Target: protein-tyrosine-phosphatase.

Target sequence: MLQLCKITDALLIGNARSACSDELIGREGVTLCVNVSKQQPFPSARVGTLRVPVYDDPNENLYKYFDRCADAVQDEAGRGGRTVVYCKNGRSRSATVCVAYLMKHRSLSLTDAFQEGGTVVQ

Starting minibinder sequence: MTRDEKVVSIFYFVNFYKGNPKYAEYREEVIRKMVEVVFGDLLSDEEKEKYTEEFVEKAKNMSAQEFVEYLEKVLDELLKNQ

All structures and binding outcomes described here come from computational prediction, and none has been measured.

## Trial 1: A64V

A64, in binder helix 4, only grazes target F114. Its mutation to valine is predicted to be neutral, and the starting design stays. V64 packs against F114, but binder V68 loses its contact with that ring and binder K33 its hydrogen bond to target N59, so gains and losses may cancel.

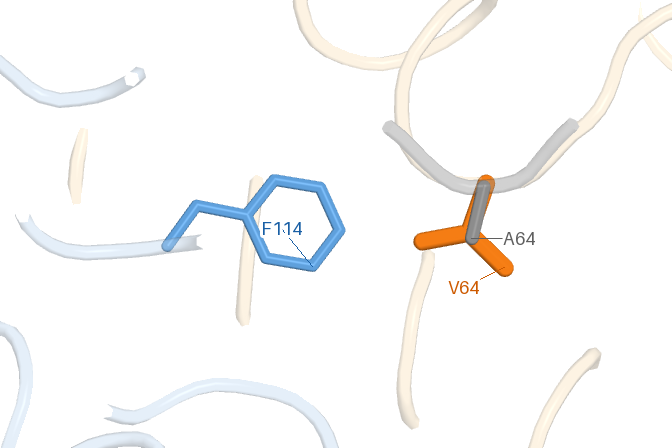
A64V beside target F114, with the old side chain in gray, the new one in orange and target residues in blue. In every panel, a dashed line is a polar contact in that particular model; only those that persist from model to model count as bonds in the text.

## Trial 2: V8M

V8, in binder helix 1, sits against target F66, A100 and M103. The V8M variant is a poorer predicted binder and is dropped. It cannot be placed reliably on the target, perhaps because methionine is too long for this hydrophobic pocket.

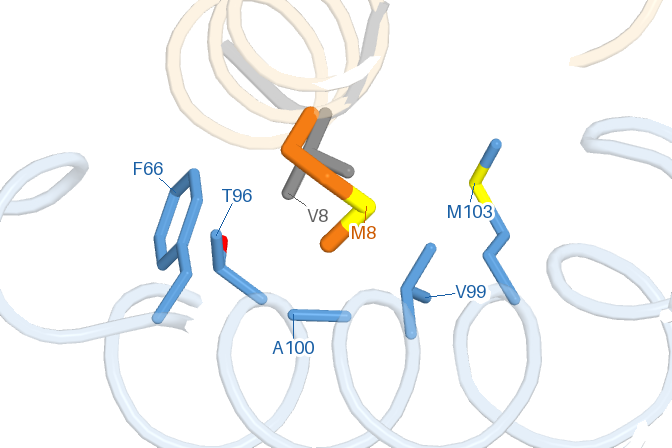
V8M, laid onto the earlier design's pose, with target F66, T96, V99, A100 and M103.

## Trial 3: E5D/S9K

In binder helix 1, E5 lies near the like-charged target D67, and S9 brushes target Y63 and F66. The calculation disfavors E5D/S9K, so neither mutation is kept. No reliable pose emerges, and the effects of the two cannot be separated.

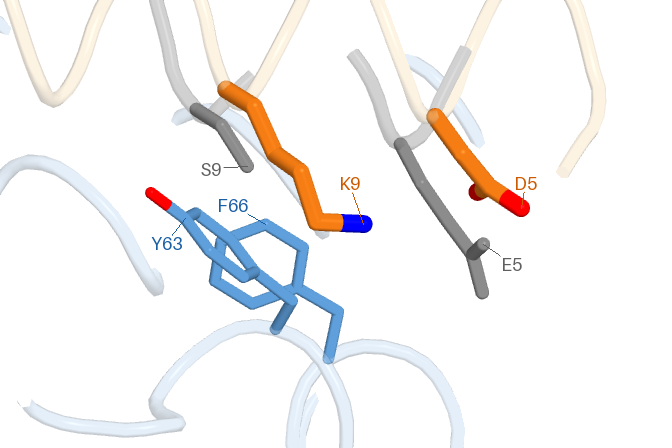
E5D/S9K with target Y63 and F66.

## Trial 4: K33R/Q65L

K33, in binder helix 2, rests on target P58 and N59 and hydrogen-bonds to the latter, while Q65, in helix 4, contacts target F114. K33R/Q65L is predicted to bind better and becomes the best design so far. R33 hydrogen-bonds to N59, including its backbone, and L65 spans target T111, F114 and Q115. Either the arginine's hydrogen bonding or the leucine's broader nonpolar packing could be responsible.

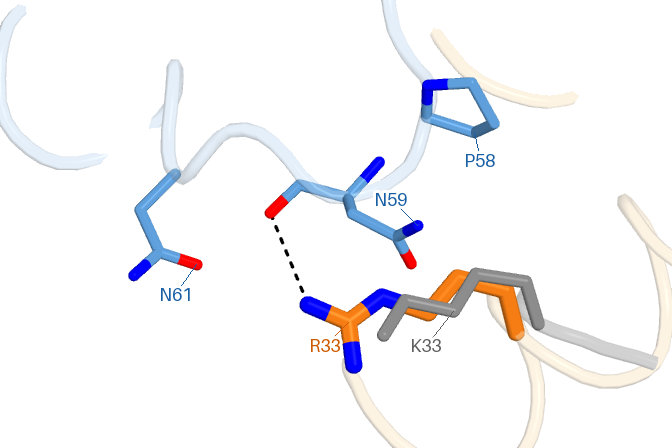
K33R with target P58, N59 and N61.

## Trial 5: Y12Q

Y12, in binder helix 1, hydrogen-bonds to the backbone of target D57 and lies against L62 and T96. Y12Q is predicted to be beneficial and is carried forward. Q12 keeps both packing contacts without the hydrogen bond, suggesting that a slimmer, flexible side chain fits more easily beside this target loop.

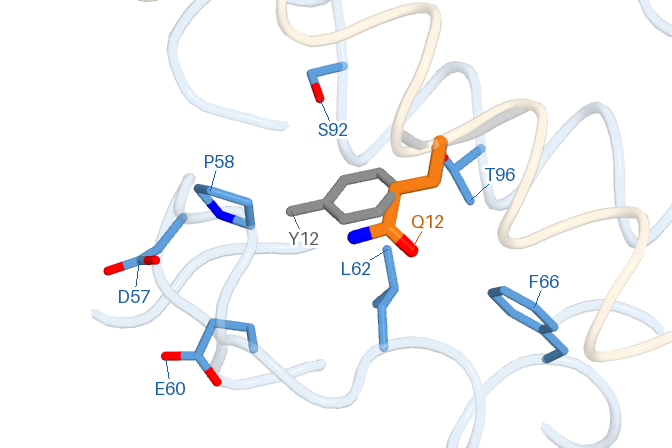
Y12Q with target residues including D57, L62 and T96.

## Trial 6: E72D

E72D shortens an acidic side chain in binder helix 4 that leans on target L110. The variant is predicted to bind worse than the best design so far, and E72 stays. D72 still touches L110, so the contacts do not explain the difference.

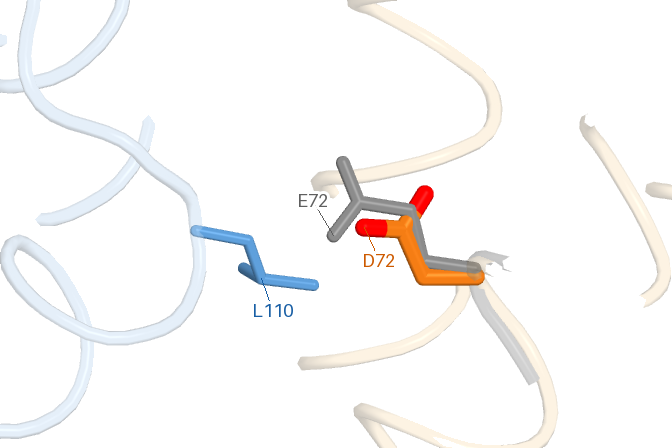
E72D beside target L110.

## Trial 7: F16M

F16, in binder helix 1, covers target loop residues D56, D57 and P58. With F16M the design is predicted to bind far better, and the mutation is kept. M16 contacts D57 and P58, while binder R33 now packs against P58 and hydrogen-bonds to its backbone. Replacing a rigid ring with a flexible chain may let the loop settle against the binder.

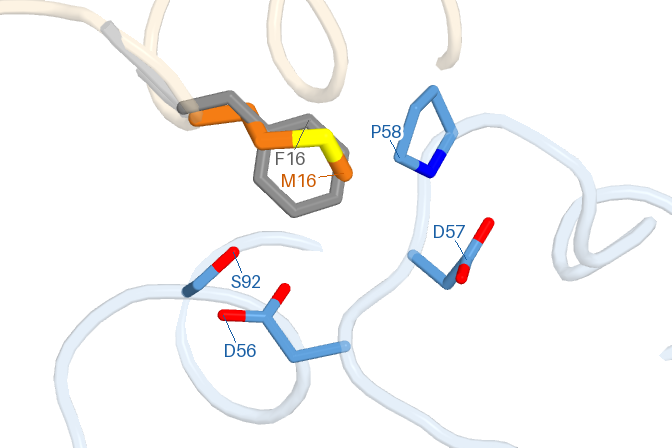
F16M with target D56, D57, P58 and S92.

## Trial 8: S9T/K18V

Both positions lie in binder helix 1, where S9 skims target Y63 and F66, and K18 skims target F114 and G118. S9T/K18V is predicted to be deleterious and is discarded. T9 keeps the same light contacts, whereas V18 has no consistent partner. Either mutation could account for the loss.

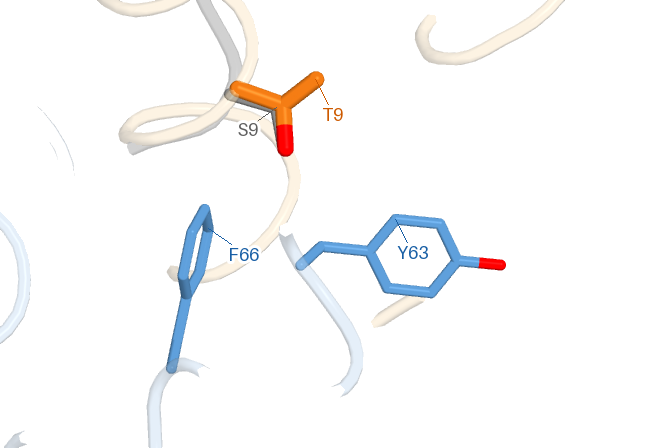
S9T with target Y63 and F66.

## Trial 9: K18Y

Binder K18, just within reach of target F114 and G118, now changes alone to tyrosine. This gives a poorer predicted binder, so K18 remains. Y18 makes no stable target contact, although binder F11 gains target G118 and binder Y23 gains target P58 and a hydrogen bond to the D56 backbone. Lysine's reach or charge, which valine also lacks, may matter more than its faint contacts suggest.

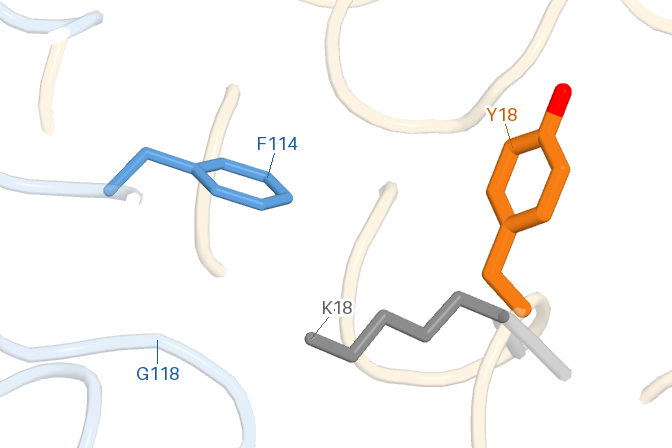
K18Y with target F114 and G118.

## Trial 10: E5Q

E5Q removes the negative charge that binder helix 1 holds close to target D67. Predicted binding is about unchanged, and E5 is retained. Q5 lightly touches target Y63 and F66. The apparent repulsion probably costs little.

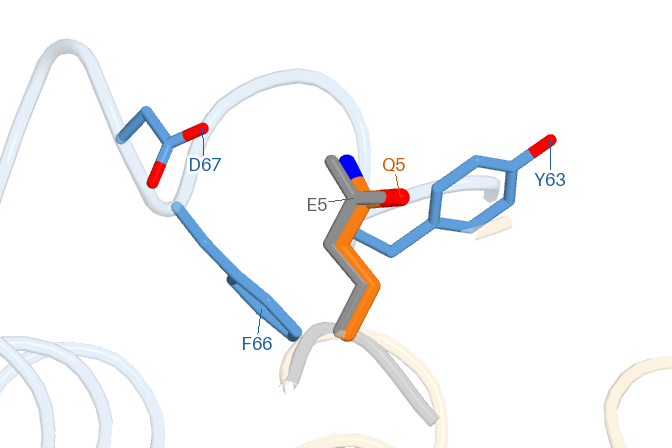
E5Q with target Y63, F66 and D67.

## Trial 11: V7L

V7, in binder helix 1, nestles against target M103 and L110. The calculation neither favors nor disfavors V7L, which is not adopted. L7 meets the same partners, but binder E69 loses a hydrogen bond to target T111 and binder E72 loses contact with L110. The extra bulk may simply trade one contact for another.

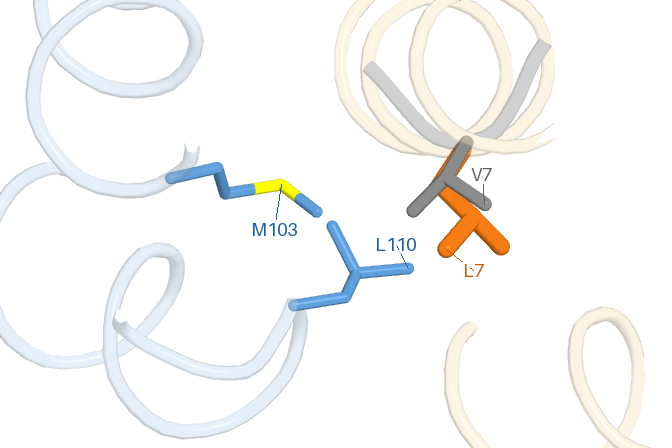
V7L with target M103 and L110.

## Trial 12: S9A

S9A removes the hydroxyl from binder S9, at the edge of target Y63 and F66. The variant is predicted to bind far worse and is set aside. A9 grazes only F66, and binder A64 loses its packing against target F114. These small shifts hardly explain so large a drop, though a small polar side chain may be important here.

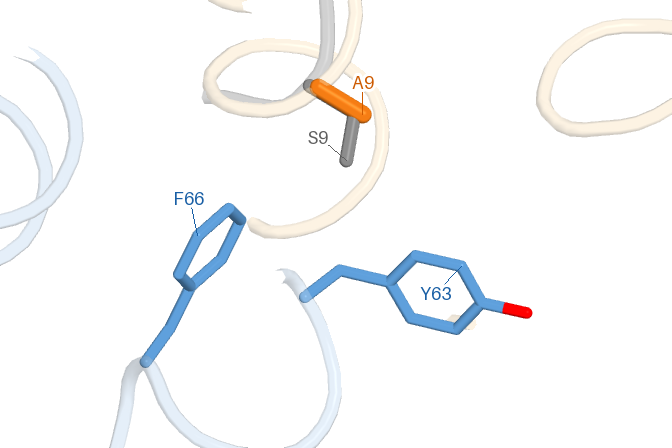
S9A with target Y63 and F66.

## Trial 13: E72M

E72M puts a nonpolar side chain where binder E72 meets target L110. It is disfavored by the calculation and is not kept. M72 still packs against L110, but the hydrogen bond from binder E69 to target T111 disappears. Taken with E72D, this suggests that glutamate's length and charge both contribute.

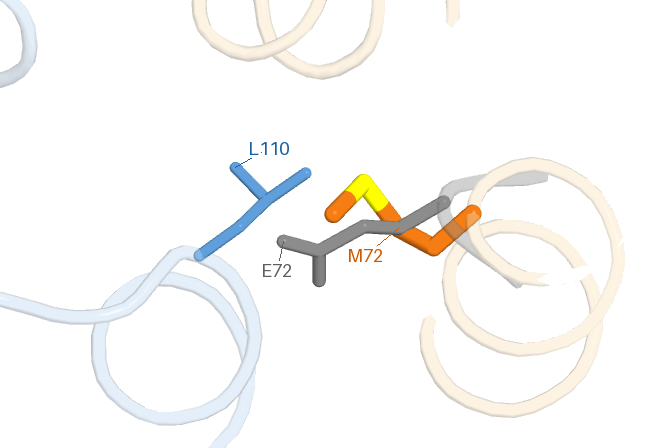
E72M beside target L110.

## Trial 14: M1V

M1, in the binder's N-terminal loop, lies against target Y63. M1V is predicted to be strongly deleterious, so methionine stays. V1 also contacts Y63, leaving the result without a clear explanation. A longer, flexible side chain may cover the ring better.

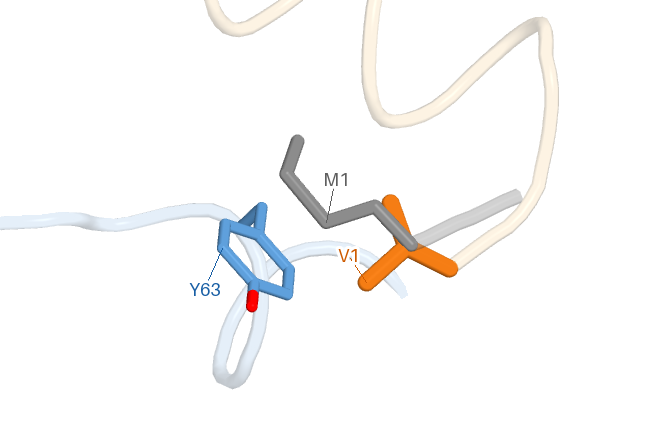
M1V beside target Y63.

## Trial 15: G19V

G19, at the end of binder helix 1, has no consistent contact with the target. The G19V variant is a better predicted binder and becomes the best design so far. V19 packs against target R91 and S92, and its backbone hydrogen-bonds to R91. Nearby, binder M16 reaches target D56, binder N20 hydrogen-bonds to D56, and binder Y23 meets target D57. Valine probably fills an empty space and helps seat this end of the helix against both target loops.

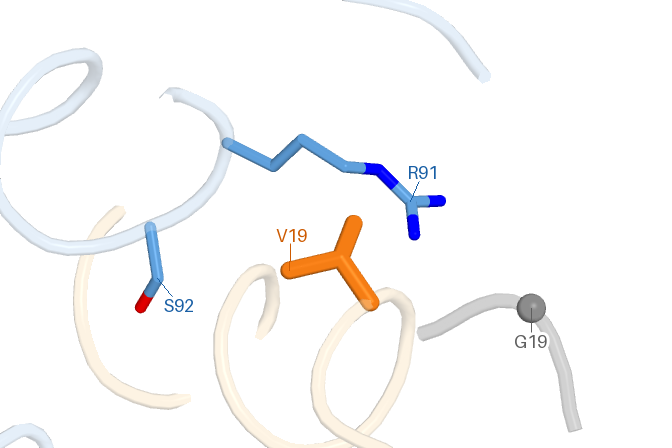
G19V with target R91 and S92, the old binder laid onto the new pose.

## Trial 16: L65V

L65, in binder helix 4, now contacts target T111 and F114. L65V is predicted to bind about as well as the best design so far, and leucine is retained. V65 reaches only F114, but binder E69 packs against T111 and binder R33 regains a hydrogen bond to target N59, which may compensate.

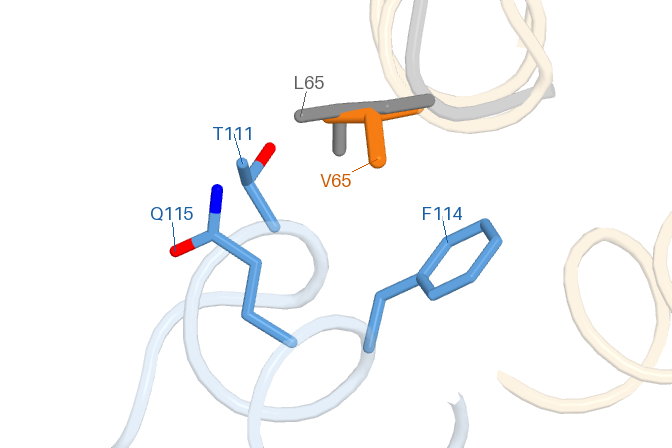
L65V with target T111, F114 and Q115.

## Final design

The overall best design carries Y12Q/F16M/G19V/K33R/Q65L. It is predicted to bind far better than the starting design, with a confidently modelled interface.

Final sequence: MTRDEKVVSIFQFVNMYKVNPKYAEYREEVIRRMVEVVFGDLLSDEEKEKYTEEFVEKAKNMSALEFVEYLEKVLDELLKNQ

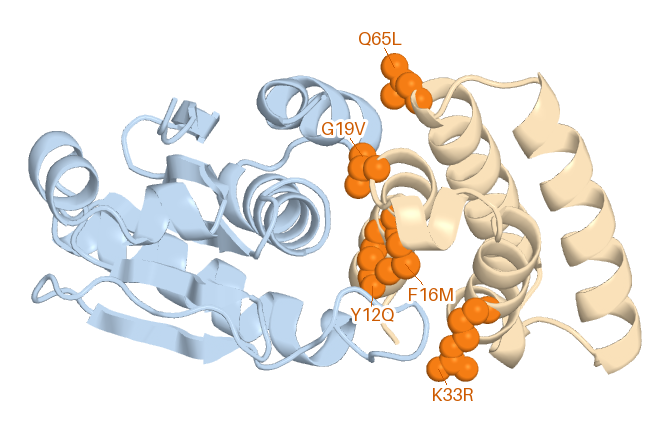
The final complex, with the target in pale blue, the binder in pale orange and side chains that differ from the start as orange spheres.

## What this target wants from a binder

The predictions favor a nonpolar center on binder helix 1: V7 against target M103 and L110, V8 against F66 and A100, and F11 against A95, T96, V99 and F114. Binder helix 4 extends this surface, with A64, L65 and V68 around target F114, E69 hydrogen-bonded to T111, and E72 on L110. Binder positions 7, 64 and 65 tolerate modest changes in aliphatic size without a predicted gain.

Facing the target loops, the calculation prefers flexible glutamine and methionine to the original aromatic rings at binder positions 12 and 16, and valine to glycine at 19. Binder N15, N20 and R33 supply hydrogen bonds to target R91, D56 and P58, respectively. Arginine at 33 is favored together with leucine at 65, and their separate shares are unknown.

The predictions argue against methionine at binder position 8, aspartate or methionine at 72, and tyrosine at 18. They also favor keeping binder M1 and S9 beside target Y63: both look peripheral, yet M1V and S9A each bring a large predicted loss.